# Editing a minibinder against FlgC

FlgC is a rod protein of the flagellar basal body, here from Gammaproteobacteria. The site is a largely hydrophobic surface formed by helices near the two ends of its sequence, with charged residues and a loop-and-strand segment alongside.

Target sequence: MSMIDGINAAASGMIAQAQRLNLISSNIANANTVSSSEKESFKALVPVFKTMNSGDAQGVVVTKIIKSAAPSKAMYAPNNPLADSNGYVYGSNVDNNEMAADLISAQASYATDVKVLKILNELRDSTIKAMNN

Starting binder, 88 residues: MLDLSGLDDFEKKYFKKIEKELSKEEVKEILEMFKYFKKKAKENEAIQILPKFLLIYKAEALKNPENKEWAKLFEKLKKKTEELIKEL

The predicted pose of the binder on its target:
């Protein structure tokens, strides 16, 4: 396994966690959004991860972004301008506790990826020197 | 004789390679060290990169003891890996 492969794998993880953080941020910003129908309601954005290989090093990429299948909550608010013909508005399906936990997890994973990348960069020149010695 | 279950394709191939280059006792020592760090890194894909380099550095240090850079790399990476694992 080359040092470059290890660096590329760590960098892919960092990019994937940054994308995850962006999606969590979008979900939090839209968590309290209301709509006139369940179909038009905001659905939590969920990244789909897939293994990405750089030689023998295993990294990760976000291959697509999907919407959570969980139902949005209907709320009786007949005086709301967005209420449907039955008097209901529809909130998002974002779970605030889940987003808080996901935010902590994504930040920790991103921080770990950065540390791994720094370690590999610091060792790169010494490893090349050892190989040539 | 070596229990390589749970290792990925690279790790299995690498252990089969060093079995031809190092003593049975040295390979067993490396495998025990590798399994320890692999387990401690848990499901963290980024940290899991580091045990693979520990494996390579330790094997090279034992294979080429006159090149003291390999042993220095191993000890430095081991310390940094242990520090990261403590943060999990």
């Amino acid at each position: 396994m080359s040092m470059i492969d290890g660096i590329n794998a760590a960098a892919s993880g960092m990019i994937a966690q940054a994308q995850r953080l962006n999606l969590i941020s979008s979900n939090i910003a839209n968590a309290n959004t209301v709509s006139s129908s369940e179909k038009e309601s905001f659905k939590a954005l969920v990244p789909v991860f897939k293994t990405m290989n750089s030689g023998d090093a295993q990294g990760v990429v976000v291959t697509k972004i999907i919407k959570s299948a969980a139902p949005s909550k209907a709320m009786y608010a007949p005086n709301n301008p967005l209420a449907d013909s039955n008097g209901y508005v529809y909130g998002s399906n974002v779970d605030n506790n889940e987003m808080a936990a996901d935010l902590i997890s994504a930040q920790a994973s991103y921080a770990t990826d950065v540390k791994v990348l720094k370690i590999l960069n610091e060792l790169r020149d010494s490893t090349i020197k050892a190989m040539n010695n | 004789m070596l229990d390589l279950s749970g290792l990925d394709d690279f790790e299995k191939k690498y252990f089969k390679k060093i079995e031809k280059e190092l003593s049975k006792e040295e390979v067993k020592e490396i495998l025990e060290m590798f399994k320890y760090f692999k387990k401690k890194a848990k499901e963290n894909e980024a940290i899991q990169i580091l045990p693979k380099f520990l494996l390579i550095y330790k094997a090279e240090a034992l294979k080429n003891p006159e090149n003291k850079e390999w042993a220095k790399l191993f000890e430095k990476l081991k310390k940094k890996t242990e520090e990261l694992i403590k943060e999990l």

The binder meets this surface mainly through its third and fourth helices, and each step edits the best design so far. All structures and outcomes here are computed predictions, not measurements.

## Step 1: asparagine 44 to lysine, leucine 73 to proline

For this variant, predicted affinity declines. Leu73, in helix 4, rests against the target's Leu123, Ser126 and Thr127; proline keeps only Ser126 and may distort the helix. Loop residue 44 loses its faint touch on target Thr112, and binder Lys80 loses its salt bridge to target Glu122. Both edits are dropped.

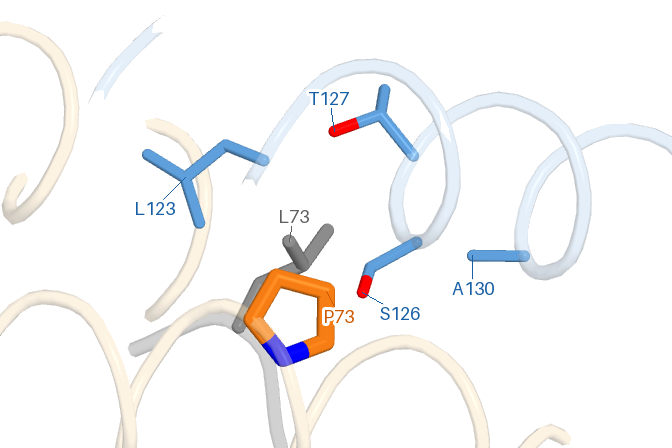
Leucine 73 to proline, old side chain gray and new orange, with target Leu123, Ser126, Thr127 and Ala130 in blue. Dashes in these pictures mark polar contacts in a single prediction; the text follows the consensus of the predictions, so the two can differ.

## Step 2: glutamate 45 to isoleucine, glutamate 87 to aspartate

The modelled interface is plausibly more stable, and both edits carry forward. Glu45, in helix 3, only grazes the target's Gly59 and Val60, whereas isoleucine packs against them. Asp87 preserves the salt bridge to target Lys115. The new hydrophobic contact is an appealing explanation, though this step cannot separate the edits.

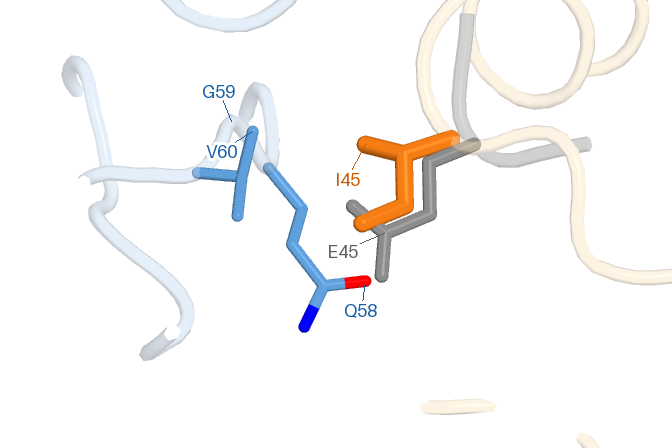
Glutamate 45 to isoleucine, beside target Gln58, Gly59 and Val60.

## Step 3: leucine 50 to tyrosine, lysine 52 to glutamine

Following these helix 3 edits, the binder is predicted to bind far more weakly. Leu50 sits against the target's Val116, Ile119 and Leu120, and Lys52 against its Met1. Tyrosine might crowd that hydrophobic patch, but the variant cannot be placed reliably, so its contacts are unknown.

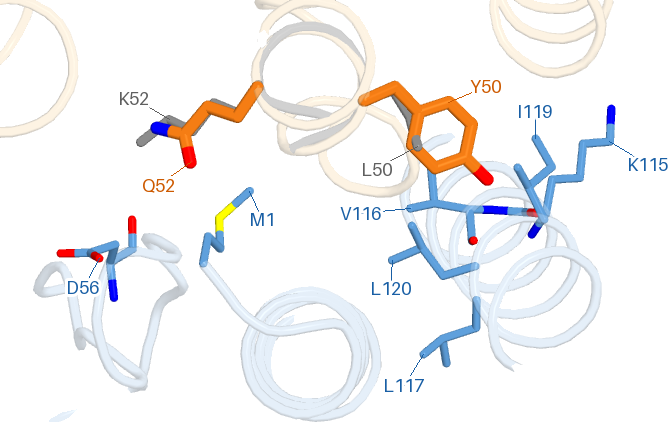
Leucine 50 to tyrosine and lysine 52 to glutamine, overlaid on the earlier pose near target Met1, Val116, Ile119 and Leu120.

## Step 4: leucine 73 to valine

This edit destabilizes the computed complex. Valine still meets target Ser126 but no longer reaches Leu123 or Thr127. It is hydrophobic like leucine, so the problem is probably its shorter reach or its poorer fit to a helix.

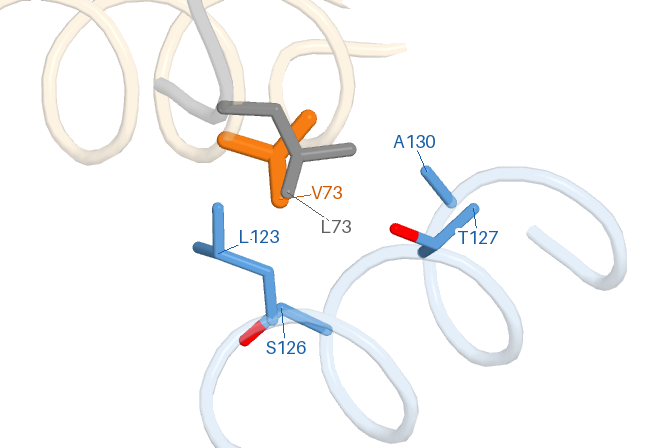
Leucine 73 to valine, with target Leu123, Ser126 and Thr127.

## Step 5: leucine 50 to phenylalanine, asparagine 67 to tryptophan

These edits are expected to lower affinity sharply. Phenylalanine adds bulk at the hydrophobic center, while tryptophan replaces a loop residue that hydrogen-bonds to the target's Asn133 and Ala130 backbone. No dependable binding arrangement emerges, and either ring could be responsible.

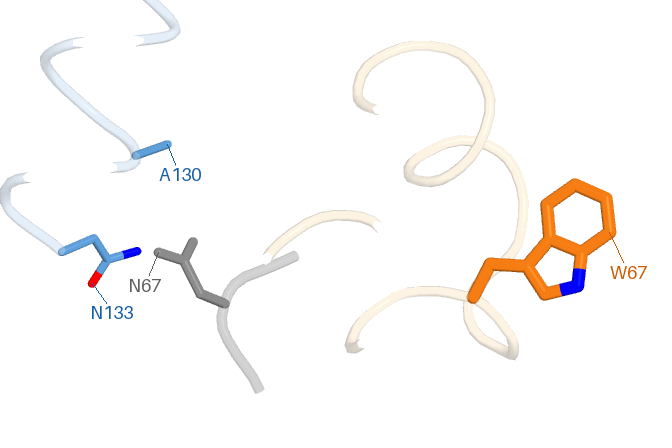
Asparagine 67 to tryptophan, overlaid on the earlier pose beside target Ala130 and Asn133.

## Step 6: isoleucine 45 to alanine, glutamate 69 to methionine

Predicted affinity declines for this variant. Alanine gives up Ile45's packing on target Gly59 and Val60, while Met69, in helix 4, touches target Ala130 just as glutamate does. The lost strand contact looks the likelier cause.

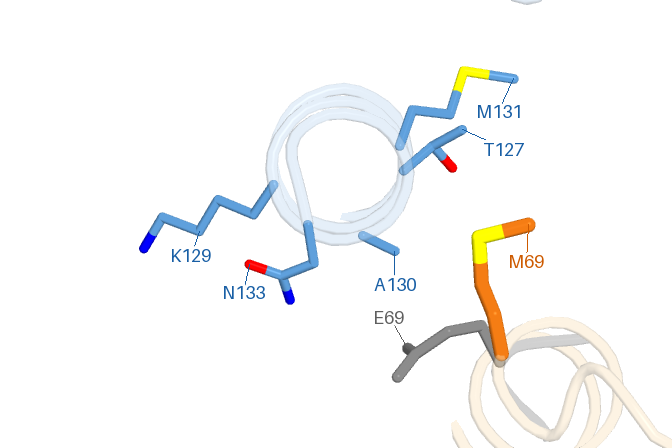
Glutamate 69 to methionine, near target Lys129, Ala130 and Asn133.

## Step 7: lysine 52 to glutamine

The modelled interface is plausibly much less stable. Glutamine keeps the contact with target Met1. Nearby, binder Ile49 trades target Ala9 for Met1 and Ala57, and binder Phe53 loses target Ser2. These shifts hardly explain so large a drop, but the result means step 3 cannot be blamed on tyrosine alone.

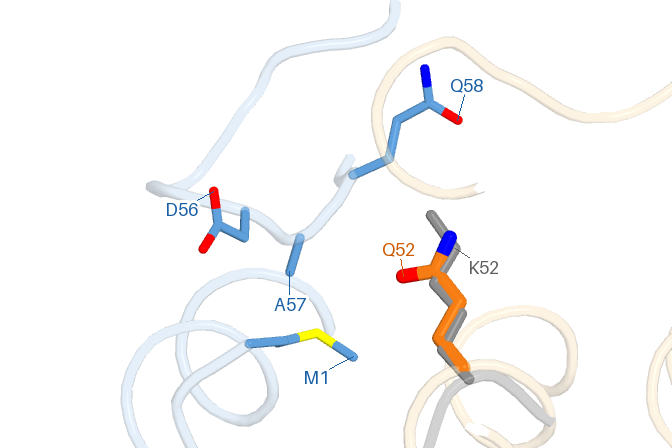
Lysine 52 to glutamine, with target Met1, Asp56 and Ala57.

## Step 8: asparagine 44 to serine

With this edit, the binder is predicted to bind more strongly, and it becomes the best design so far. Asn44 brushes the target's Thr112 and Asp113; serine brushes only Asp113. The contacts do not explain the gain, although serine may suit the turn into helix 3.

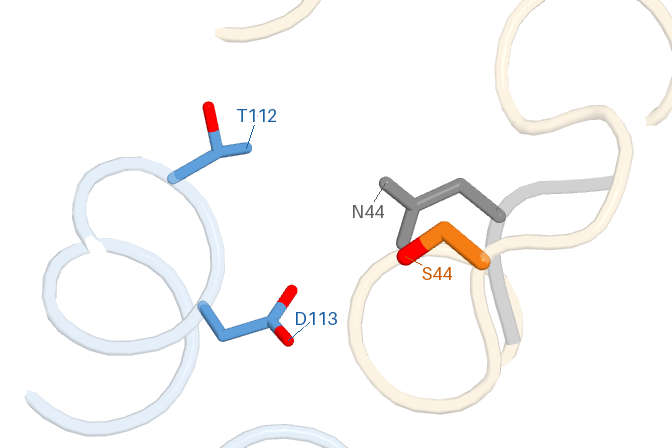
Asparagine 44 to serine, beside target Thr112 and Asp113.

## Step 9: alanine 46 to proline

The edit greatly destabilizes the computed complex. Proline touches the same target residues as alanine: Ala10, Asp113 and Val116. The cost may instead lie in fitting a larger, rigid ring near the start of helix 3.

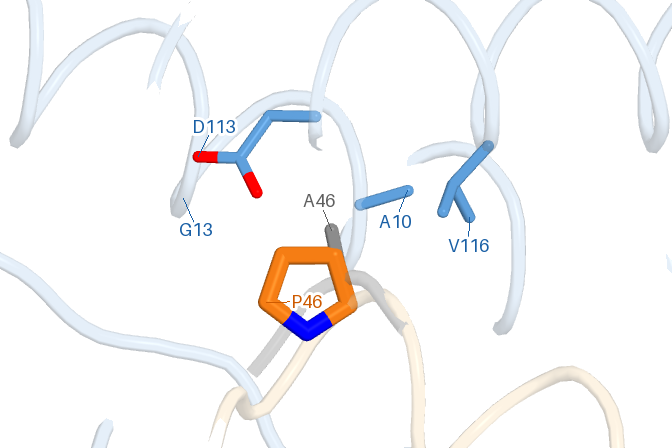
Alanine 46 to proline, among target Ala10, Gly13, Asp113 and Val116.

## Step 10: lysine 52 to leucine

Leucine here is expected to lower affinity. It still lies against target Met1, but binder Phe10 loses that residue and binder Ile45 loses target Gly59. New contacts, including a salt bridge from binder Lys17 to target Asp56, apparently do not compensate.

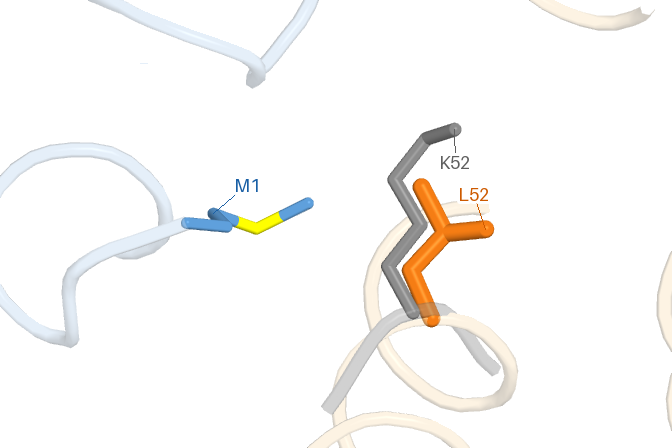
Lysine 52 to leucine, next to target Met1.

## Step 11: isoleucine 45 to glutamate, glutamate 69 to alanine

For this pair, predicted affinity falls steeply. Glutamate leaves the target's Gly59 and Val60 and merely skims Gln58, while Ala69 retains target Ala130. As in step 6, the pattern suggests that the strand favors a sizeable hydrophobic partner.

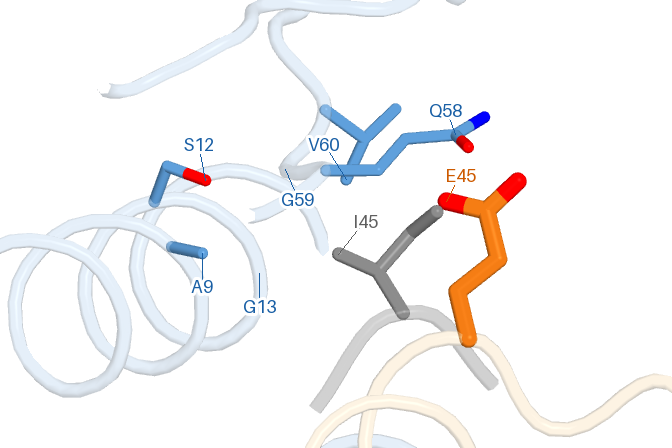
Isoleucine 45 to glutamate, near target Gln58, Gly59 and Val60.

## Step 12: tyrosine 57 to leucine, asparagine 67 to threonine

The predicted interface is plausibly far less stable. Tyr57, in helix 3, hydrogen-bonds to target Thr127, and binder Asn67 to the backbone of target Ala130. Leucine lacks tyrosine's hydroxyl, but the variant's placement is too uncertain to say which contacts survive.

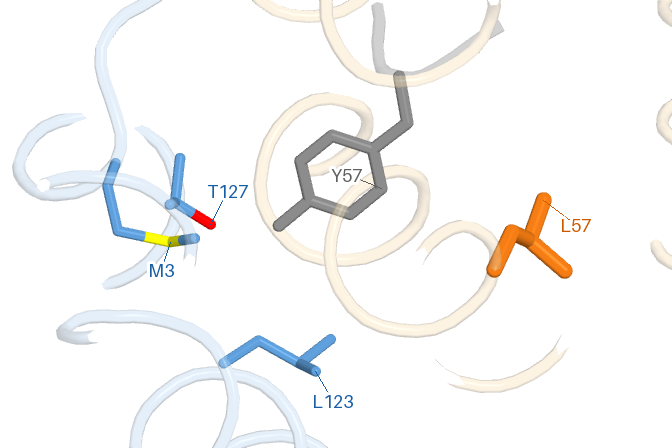
Tyrosine 57 to leucine, overlaid on the earlier pose with target Met3, Leu123 and Thr127.

## Step 13: leucine 73 to valine

Following this edit, now made alongside Ser44, the binder is predicted to bind more weakly. Valine keeps target Leu123 as well as Ser126 this time, yet still misses Thr127. Every replacement tried at position 73 loses that contact, which suggests leucine's reach matters.

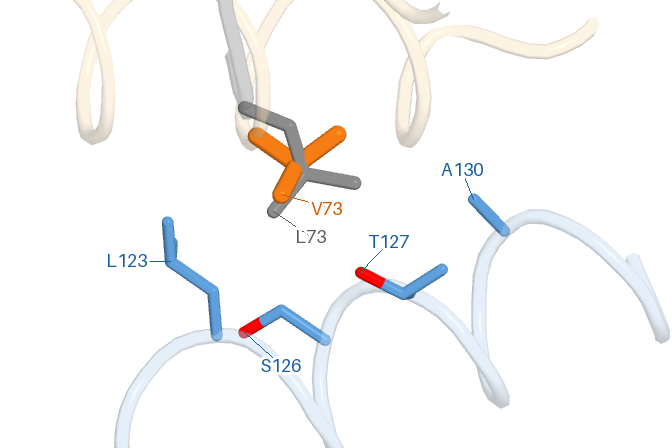
Leucine 73 to valine, facing target Leu123, Ser126 and Thr127.

## Step 14: alanine 46 to leucine, lysine 80 to glutamate

Together these edits severely destabilize the computed complex, leaving no trustworthy pose. Leucine may overfill alanine's space between target Ala10, Asp113 and Val116. In helix 4, glutamate replaces the salt-bridge partner of target Glu122 with a like charge. Either could hurt.

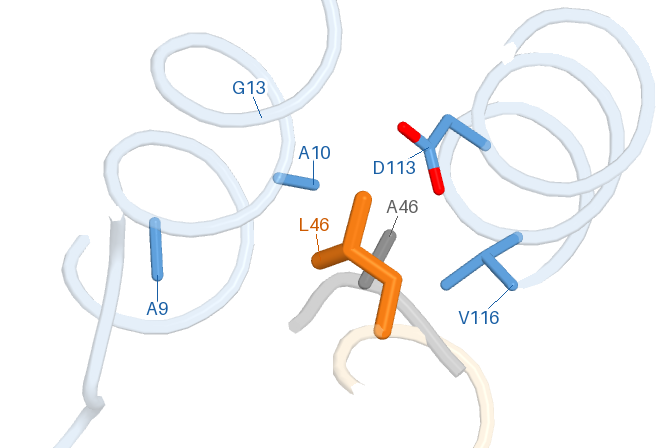
Alanine 46 to leucine, among target Ala10, Asp113 and Val116.

## Step 15: alanine 46 to arginine

Arginine is expected to lower affinity greatly. It forms a salt bridge with target Asp113 and reaches Gln17, but abandons Ala10 and Val116, while binder Ile45 comes off the target strand. A new charge pair seems a poor trade for alanine's close fit.

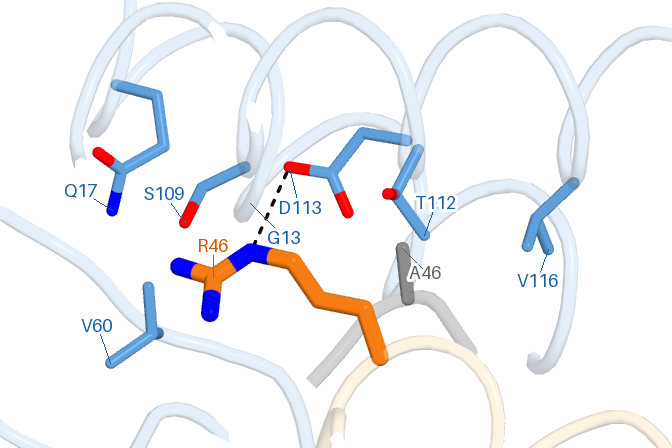
Alanine 46 to arginine, with target Gln17, Asp113 and Val116.

## Step 16: serine 44 to asparagine, isoleucine 45 to proline

Predicted affinity drops sharply for this variant. Asn44 only skims the target's Ser109, Thr112 and Asp113, and proline exchanges packing on target Gly59 and Val60 for a glancing contact with Gln58. Reversing step 8 and losing the strand probably both contribute.

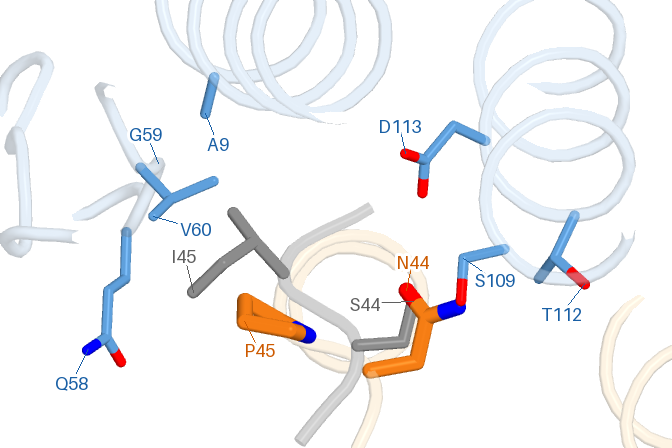
Serine 44 to asparagine and isoleucine 45 to proline, near target Gly59, Val60, Thr112 and Asp113.

## Step 17: lysine 52 to arginine

The modelled interface is plausibly much less stable. Arginine keeps the positive charge and the contact with target Met1, and adds a hydrogen bond to the target's Asp56 backbone. However, binder Ile45 loses the strand and binder Ala46 loses target Ala10. Charge alone evidently does not account for lysine's advantage.

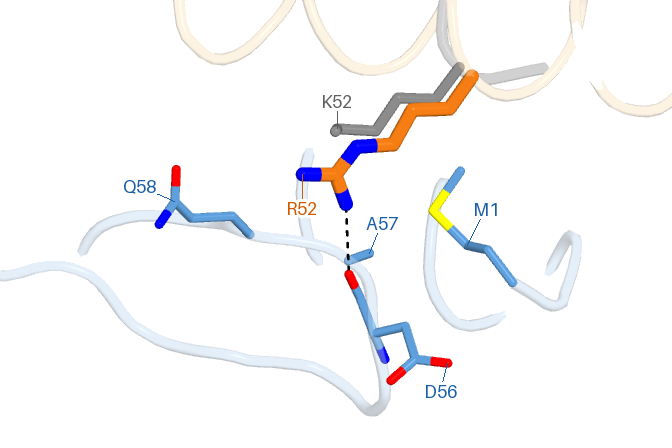
Lysine 52 to arginine, beside target Met1 and Asp56.

## Step 18: tyrosine 57 to leucine, lysine 80 to arginine

After these edits, the binder is predicted to bind far more weakly. Arg80 preserves lysine's contacts with target Ile119 and Glu122. Leu57 forfeits the hydrogen bond to target Thr127 and settles on target Leu123, which binder Lys76 and Leu77 no longer touch. That points toward position 57, though neither edit is tested alone.

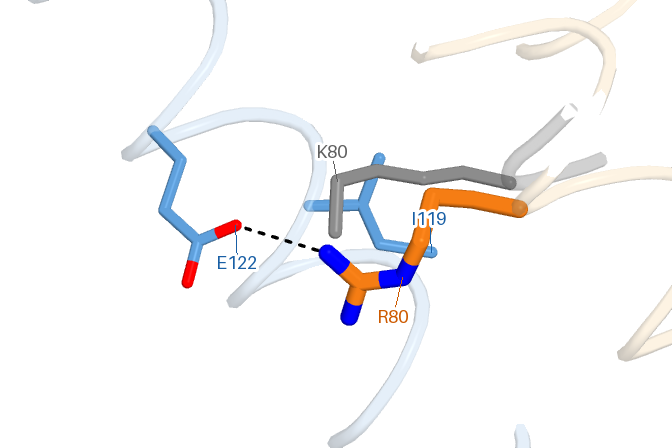
Lysine 80 to arginine, with target Ile119 and Glu122.

## Step 19: leucine 84 to lysine

This edit strongly destabilizes the computed complex. Leu84, in helix 4, lies against the target's Thr112 and Lys115. Lysine loses the threonine and puts a positive charge beside target Lys115, so repulsion is a likely cause.

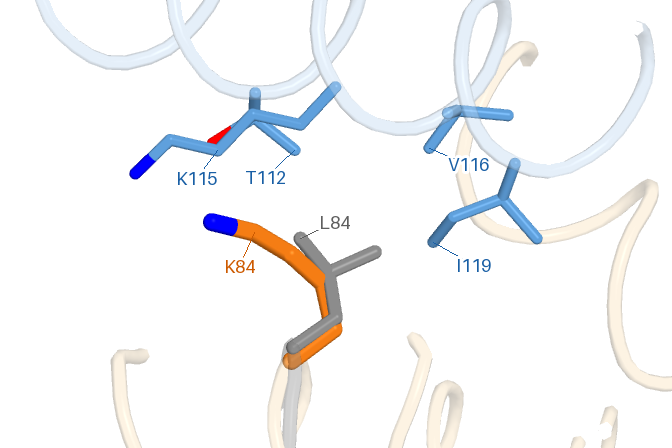
Leucine 84 to lysine, near target Thr112 and Lys115.

## The final design

The best design overall comes from step 8 and is predicted to bind far better than the start. It carries asparagine 44 to serine, glutamate 45 to isoleucine and glutamate 87 to aspartate.

Final sequence: MLDLSGLDDFEKKYFKKIEKELSKEEVKEILEMFKYFKKKAKESIAIQILPKFLLIYKAEALKNPENKEWAKLFEKLKKKTEELIKDL

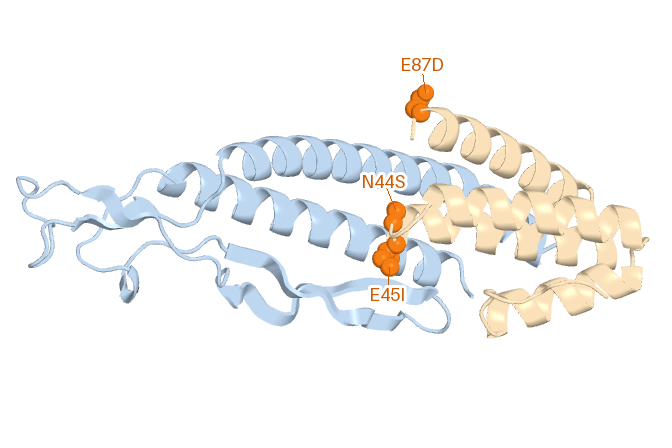
The final complex, target pale blue and binder pale orange, with side chains that differ from the start as orange spheres.

## What FlgC wants from a binder

The predictions favor a hydrophobic helix 3 face, with binder Ile49, Leu50 and Phe53 gathered around target Leu120. Position 45 does best with isoleucine reaching the target's Gly59 and Val60, position 46 with a small alanine, and the preceding loop with Ser44. On helix 4, they favor leucine's full reach at 73 and an uncharged leucine at 84.

Polar contacts complete the modelled interface: binder Tyr57 with target Thr127, binder Asn67 with the target's Ala130 backbone, and binder Lys80 with target Glu122, though none of these positions is edited alone. At 52, lysine outperforms glutamine, leucine and arginine, for reasons the contacts leave unclear.

The predictions argue against bulk at 46, a shorter side chain at 73 and positive charge at 84. Proline in the interface helices and aromatic rings at 50 also look risky, although that evidence comes mostly from paired edits.